# Reading a nanobody interface through side-chain replacements

The target is a halobacterial output domain-containing protein from Natronoarchaeum, or possibly one domain of it: MDGTHSSAARATSADESPSAGPRSYDVPDGESPSRTVVTAVADALDVDPLSLPPLYDAIDPDALDAFLDSIEGSDHRLTFSYAGVSVEFDGASRLWISRA

The starting binder is a nanobody of 125 residues: DVQLVESGGGLVNPGGSLRLSCAASGRISSRRALGWFRQAPGKEREFVVAITRNGVIIDAVSLEGRFTISRDNAKNTVYLQINSLRPEDTAVYYCASGRPNVYYFLSGEPGVDYWGQGTLVTVSS

Predicted complex (target, then binder):
């Protein structure tokens, strides 16, 4: 049975975020969490990613990626502020953005 | 010389709140991570939460967001706001200081270089 479902379901763009609550973003397969932080925050603030301060000022991007990889599936949660918003990881595959 | 000084412990009713503070002496660099562990009667000391100088926080999901850490770098002081207190939160709370990277706190004592004397929190039943 070579009927794995992995190749077809990734094209959905139904991104209906509620206007009042925290916004969640999935970390795409093969993308680092640190890169996703920048694009997600830019999207949440409706700004050009190039207008954001360097992520390194808030958290070392390589350290973030290595840490999240090391605690995948554990009870730990990581939170930091970046560009005036709160960023939270509850695992390596999803992040939450809320106003500070 | 005491290097970490906790305060704010006490007796509180279930559902109440407490704010703990911990002042780090000038011998403890403000670049170090600061955090909290707790030890309930008859249990091993367990990690609660830690924060870097830059505000990166690690905590436990099982604590359900009831434990909020904050830090004043100018005073080299860390605070722990504990909300919705439960009898299970009864413990001695220890302030701790370790290497700048909060990830070392997850290793327990090998990642922590300085410990406070602890402050007792008792939640009545």
């Amino acid at each position: 049975m070579d009927g794995t479902h992995s190749s077809a379901a990734r094209a959905t763009s139904a991104d209906e975020s509620p206007s009042a609550g925290p916004r969640s973003y999935d970390v795409p397969d093969g993308e680092s969490p640190s890169r996703t932080v920048v694009t997600a925050v830019a999207d949440a603030l409706d700004v050009d990613p190039l207008s954001l301060p360097p992520l390194y000022d808030a958290i070392d991007p390589d350290a973030l990626d290595a840490f999240l990889d090391s605690i995948e599936g554990s009870d730990h949660r990581l939170t930091f502020s970046y560009a005036g918003v709160s960023v939270e990881f509850d695992g390596a595959s999803r992040l939450w953005i809320s106003r500070a | 010389d005491v290097q970490l000084v906790e305060s704010g412990g006490g007796l509180v009713n279930p559902g109440g709140s407490l704010r703990l503070s911990c002042a780090a002496s000038g011998r403890i660099s403000s670049r170090r991570a600061l955090g909290w562990f707790r030890q309930a009667p008859g249990k091993e000391r367990e990690f609660v939460v830690a924060i870097t100088r830059n505000g990166v926080i690690i905590d436990a999901v099982s604590l359900e967001g009831r434990f909020t850490i904050s830090r004043d770098n100018a005073k080299n002081t860390v605070y722990l706001q504990i909300n919705s207190l439960r009898p299970e939160d009864t413990a001695v709370y220890y302030c701790a200081s370790g290497r700048p990277n909060v990830y070392y706190f997850l290793s327990g004592e090998p990642g922590v270089d300085y410990w406070g004397q602890g402050t007792l929190v008792t939640v009545s039943s």

The site combines helical residues of the target, including Y56, D57, A58, A63, L64, F67, E72 and D75, with a strand running from H76 to F80. Target I59, in a loop, lies between the helical stretches.

In the starting design, the binder's CDR2 runs alongside that strand. Binder I57, D59 and V61 form backbone-to-backbone hydrogen bonds with target T79, R77 and D75, respectively, and D59 adds a salt bridge to R77. Binder V56 rests against target I59, L78 and F80, while binder I58 meets F67 and H76. From CDR3, Y103 and L106 also reach target F67, and framework residue F47 leans on target H76.

All structures and outcomes here are computed predictions that no experiment has verified. Numbering is sequential along each chain and follows no antibody scheme. Every replacement is in the binder, and each variant is compared with the parent sequence, meaning the best design up to that point.

## N54K

With N54K in CDR2, predicted binding is improved. The asparagine only grazes target D57 and A58, whereas the longer lysine forms a hydrogen bond to the backbone of target Y56. A positive charge may also suit the neighborhood of acidic D57.

Elsewhere, binder S62 loses its hydrogen bonds to target D75, and V61 loses one of its own. The new bond plausibly outweighs these losses, and N54K joins the parent sequence.

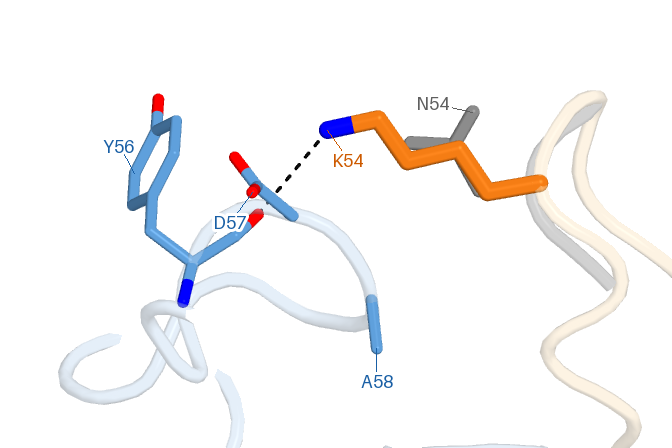
N54K beside target Y56, D57 and A58, with the old side chain in gray, the new one in orange and target residues in blue. Each close-up shows one of several predicted models, with close polar atoms joined by dashes; the text goes by what most predictions agree on, which may be fewer bonds.

## V56A + Y103S

Predicted affinity is lower for V56A + Y103S. Binder V56 fits against the hydrophobic target residues I59, L78 and F80, which alanine only brushes. In CDR3, serine keeps a contact with target F67 but offers much less surface than a tyrosine ring.

Binder S62 regains a hydrogen bond to D75, while V61 loses its contact with H76. Both replacements remove nonpolar bulk, so either could be responsible, and neither is kept.

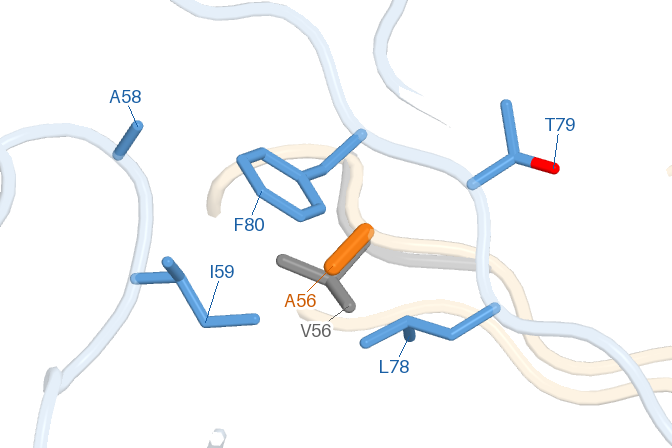
V56A with target A58, I59, L78, T79 and F80.

## G55K + L106V

G55K + L106V gives a higher predicted affinity. The contacts offer little explanation. At CDR2 position 55, lysine is as marginal to target T79 and F80 as glycine is, and in CDR3, valine lies against the same F67 and H76 as leucine.

The target is rich in acidic residues, so another positive charge could help from a distance. The compact valine might also fit more comfortably. The two effects cannot be separated, and both replacements enter the parent sequence.

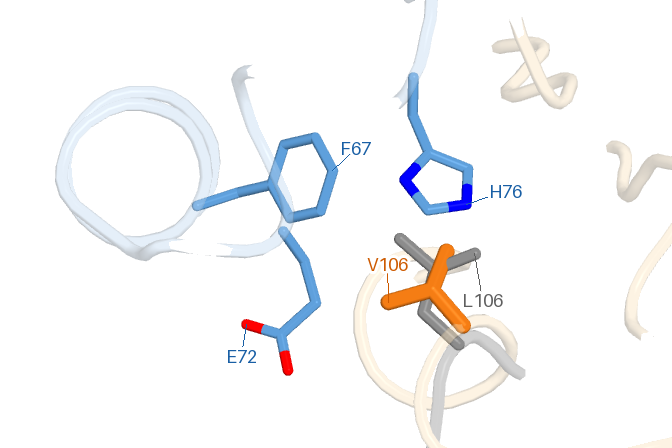
L106V next to target F67, E72 and H76.

## T52D + Y103F

Pairing T52D with Y103F improves predicted binding. Neither threonine nor aspartate at CDR2 position 52 makes a lasting contact with the target. In the parent, Y103 by now sits among target A63, L64, F67 and L78, and phenylalanine keeps all of these while adding I59. Binder V56 and I58 both lose contact with L78.

Removing the tyrosine hydroxyl plausibly lets the ring settle into this nonpolar pocket without burying a polar group. An indirect contribution from T52D remains possible. Both are carried forward, so the parent now holds T52D + N54K + G55K + Y103F + L106V.

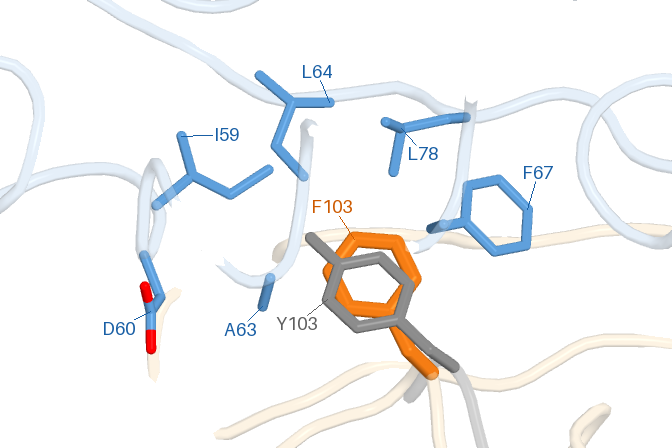
Y103F among target I59, D60, A63, L64, F67 and L78.

## V56W + I57F

Predicted affinity is much lower with V56W + I57F, two enlargements in CDR2. Tryptophan retains the valine's contacts with target I59 and F80 and reaches A58 too. Phenylalanine preserves the backbone bond to target T79 and lays its ring against that residue, and binder I58 regains L78.

However, binder K54 loses its hydrogen bond to target Y56, and binder D59 no longer nestles against R77. The bulky rings may be nudging CDR2 out of place, a reminder that extra contact need not mean a better fit. The parent stays as it is.

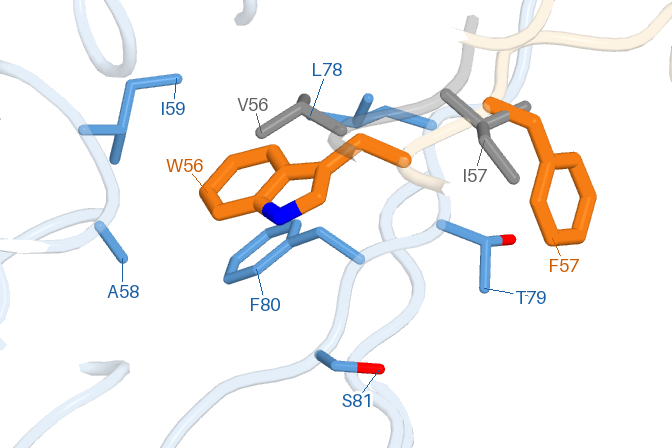
V56W + I57F with target A58, I59, L78, T79, F80 and S81.

## V56P

V56P on its own sharply reduces predicted binding. The variant has no reliable bound arrangement, so nothing can be said about the proline's contacts.

The valine it replaces touches target I59 and F80, right beside the backbone bond between binder I57 and target T79. Proline restricts the backbone and lacks an amide hydrogen, so it probably distorts the approach to the target strand. V56 is retained.

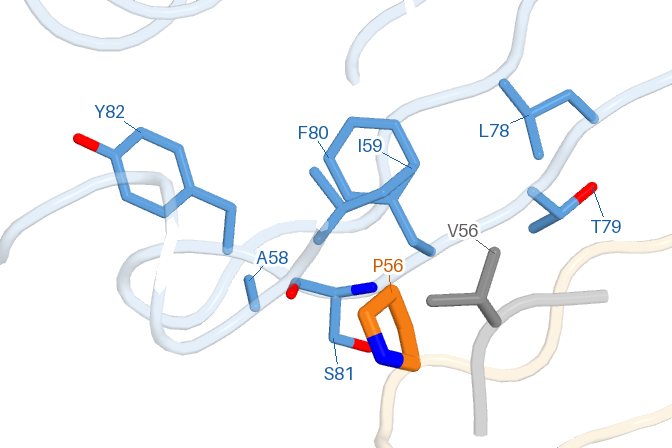
V56P, laid onto the parent's pose, with target A58, I59, L78, T79, F80, S81 and Y82.

## I58Q + N101Y

For I58Q + N101Y, predicted affinity is far lower, and the binder cannot be placed on the target with any certainty. In the parent, binder I58 presses against target F67 and H76, while N101 in CDR3 just skims A63.

Glutamine puts a polar amide where a hydrocarbon meets aromatic rings, which seems the likelier problem. A large tyrosine at position 101 could also crowd the interface. Both are discarded.

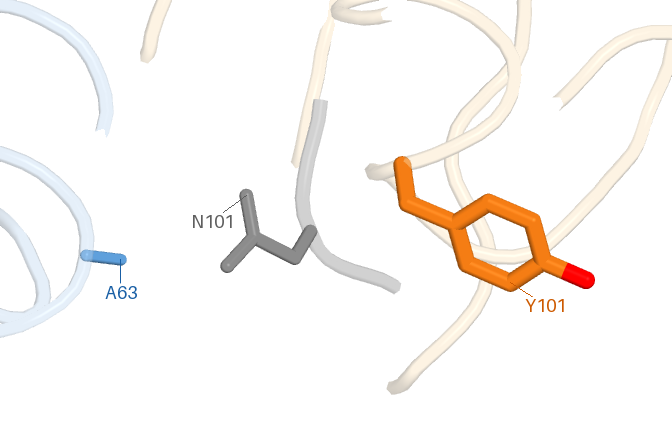
N101Y near target A63, with the variant laid onto the parent's pose.

## I57A + F103P

I57A + F103P lowers predicted affinity. Alanine keeps the bond to target T79, as one would expect for an interaction between backbones. Proline at position 103 still meets target A63 and F67 but gives up I59, L64 and L78.

Binder V56 and I58 pick up contact with L78, evidently without making up the difference. A partly emptied pocket is the natural reading, although I57A may share the cost. The parent is unchanged.

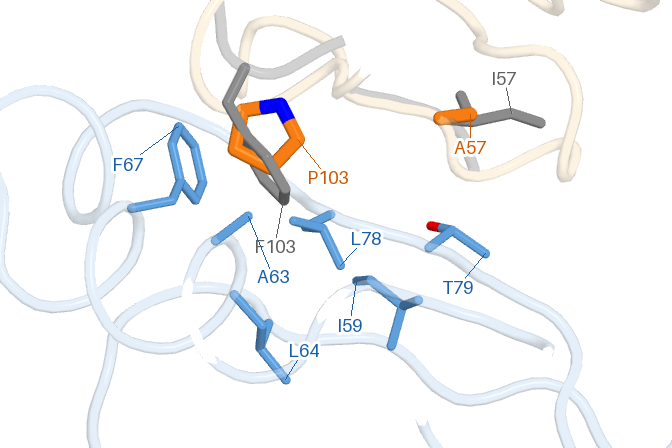
I57A + F103P with target I59, A63, L64, F67, L78 and T79.

## I58T + F103I

Predicted binding is greatly reduced by I58T + F103I. No dependable pose emerges, leaving only the parent's contacts to reason from. There, binder I58 and F103 both touch target F67.

Threonine is smaller and more polar than isoleucine, and isoleucine at position 103, though hydrophobic, lacks the reach and flat face of a ring. Altering both partners of F67 at once may undermine the center of the interface. Neither replacement is adopted.

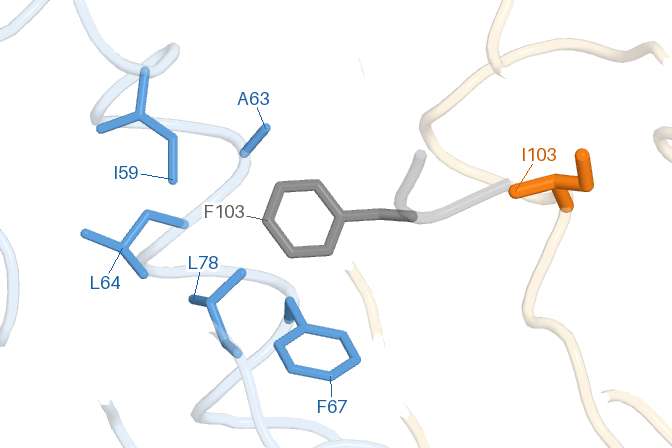
F103I, laid onto the parent's pose, with target I59, A63, L64, F67 and L78.

## K54Y + I57L

The CDR2 pair K54Y + I57L has a much lower predicted affinity. Here too, the binder's position on the target is uncertain.

Tyrosine removes the lysine's charge and may be unable to reproduce its bond to the backbone of target Y56. Leucine could in principle keep the backbone bond to T79, but it favors strand geometry less than isoleucine does. Either change could matter, and the parent keeps K54 and I57.

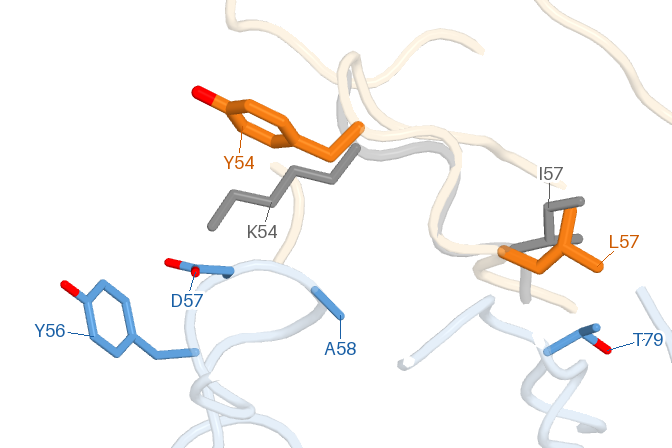
K54Y + I57L, laid onto the parent's pose, with target Y56, D57, A58 and T79.

## R32I + N101S

With R32I + N101S, predicted binding is essentially unchanged. Position 32 in CDR1 has no steady target contact as either arginine or isoleucine. Serine at position 101 drops the faint contact with target A63, and binder I58 regains L78.

Both positions appear peripheral enough to tolerate these replacements. With no clear gain, the parent stands.

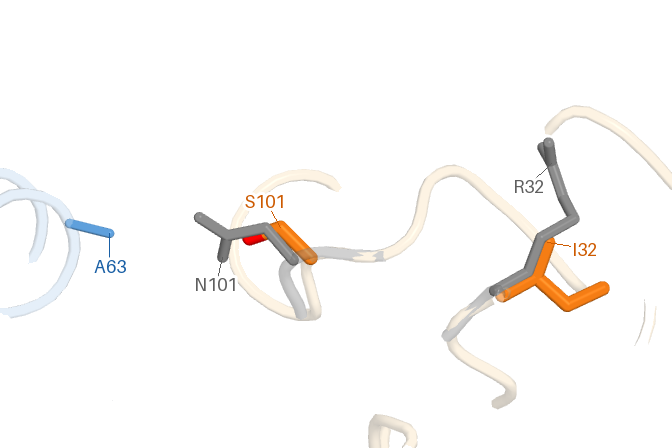
R32I + N101S, with target A63 drawn.

## N101S + S107R

N101S + S107R, both in CDR3, leaves predicted affinity about the same. Again, serine 101 loses touch with target A63 and binder I58 picks up L78. S107 has no stable partner on the target, and the arginine replacing it comes just within reach of target E72.

The opposite charges do not form a salt bridge, which may be why their proximity brings no evident benefit. This pair is not carried forward.

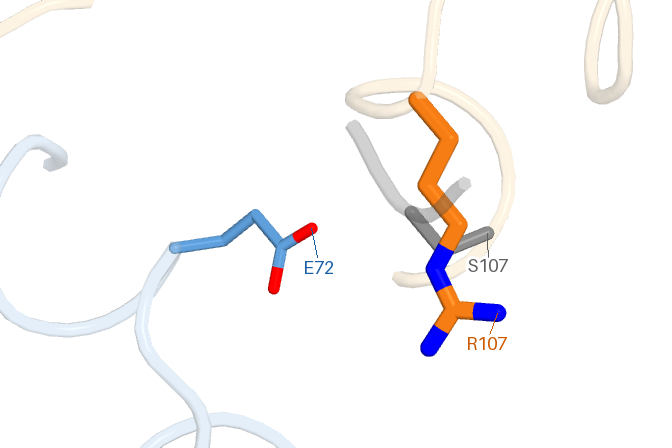
S107R near target E72.

## K55I

Predicted affinity falls steeply with K55I alone. The contacts do not account for this: lysine and isoleucine both make only glancing contact with target T79 and F80, and binder I58 even gains L78.

The lost positive charge may matter against an acidic target. Alternatively, a hydrophobic side chain that branches close to the backbone may suit this part of CDR2 poorly, given that it began as glycine. K55 stays.

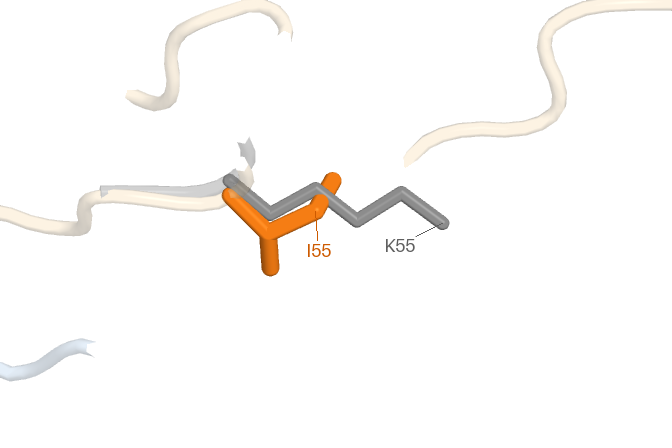
K55I, with no target residue close enough to be drawn.

## V56I + I58V

V56I + I58V reduces predicted binding. Each position keeps its target partners, I59 and F80 for position 56, and F67 and H76 for position 58. Binder K54, however, loses its hydrogen bond to target Y56.

The same bond disappears in the variant containing V56W, suggesting that extra bulk at position 56 displaces the nearby lysine. The shorter valine at position 58 may also fill its space less well. The parent keeps V56 and I58.

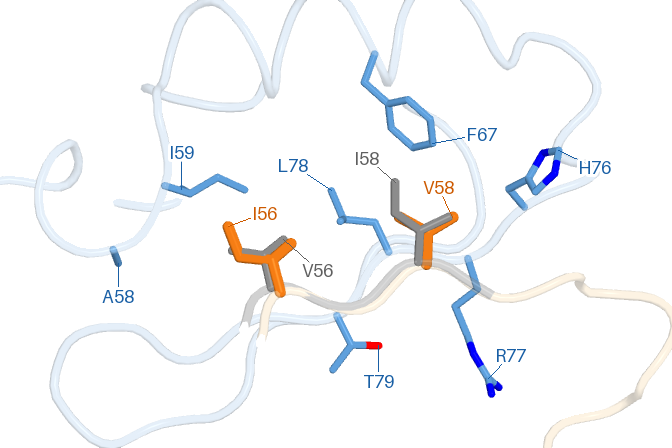
V56I + I58V with target A58, I59, F67, H76, R77, L78 and T79.

## V56G + F103P

With V56G + F103P, predicted affinity is far lower, and no convincing complex is found. Glycine removes the side chain that meets target I59 and F80, while proline replaces the ring in the neighboring pocket.

F103P still allows a defined pose when paired with I57A. The deeper loss here may reflect the removal of both side chains that cover target I59, or added flexibility in CDR2. Neither replacement is kept.

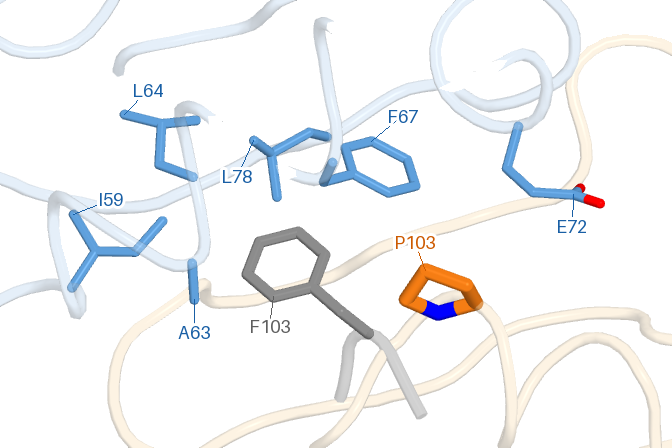
F103P, laid onto the parent's pose, with target I59, A63, L64, F67, E72 and L78.

## K55R

K55R makes no appreciable difference to predicted binding. Like lysine, arginine sits at the fringe of target T79 and F80.

Set beside K55I, this suggests that a long, flexible, positively charged side chain suits the position, although charge and shape cannot be told apart. The parent keeps its lysine.

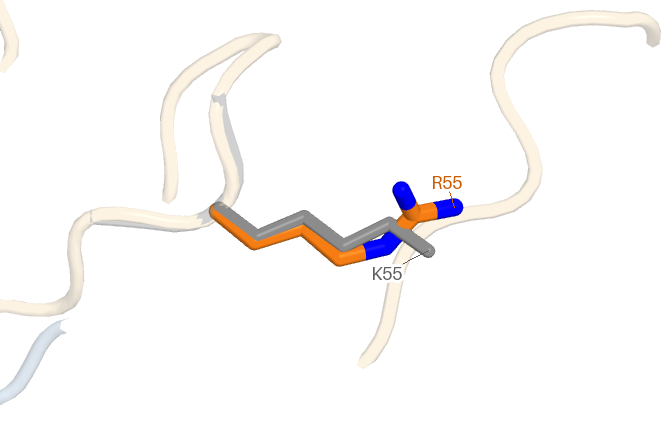
K55R, with no target residue near enough to be shown.

## The resulting design

The best design overall carries T52D + N54K + G55K + Y103F + L106V. Its predicted affinity is much higher than that of the starting nanobody, and its interface is modelled with confidence.

Its sequence is: DVQLVESGGGLVNPGGSLRLSCAASGRISSRRALGWFRQAPGKEREFVVAIDRKKVIIDAVSLEGRFTISRDNAKNTVYLQINSLRPEDTAVYYCASGRPNVFYFVSGEPGVDYWGQGTLVTVSS

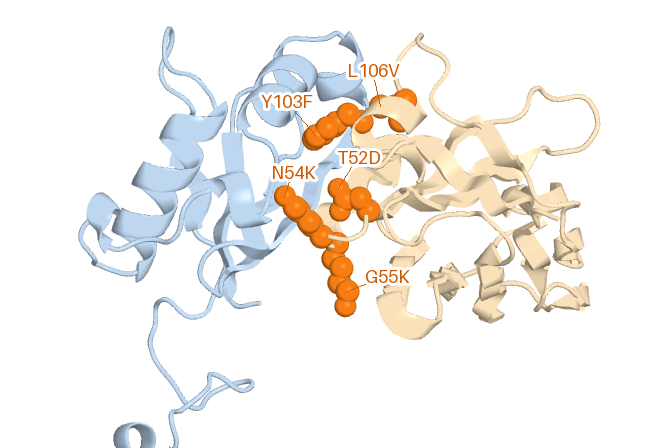
The whole final complex, with the target in pale blue, the binder in pale orange and side chains that differ from the start as orange spheres.

## What this target wants from a binder

The predictions favor a binder that pairs its backbone with the target's edge from D75 to T79, through positions 57, 59 and 61, with binder D59 forming a salt bridge to R77. Beside that pairing, they favor closely fitted hydrophobic side chains: valine at 56 against target I59 and F80, isoleucine at 58 against F67 and H76, and phenylalanine at 103 in the pocket of I59, A63, L64, F67 and L78. Binder V106 and F47 complete the cover around target H76.

At the rim, the predictions favor lysine at 54, bonded to the backbone of target Y56, and lysine or arginine at 55. Positions 32, 101 and 107 tolerate some change but offer no gain with the replacements tried.

The clearest things to avoid are proline at 56 and isoleucine at 55, each costly on its own. Evidence from paired replacements also argues against resizing V56, making position 58 smaller or polar, and removing the ring at 103. Position 57 is best left as isoleucine, since every variant that alters it has lower predicted affinity, though always alongside another change.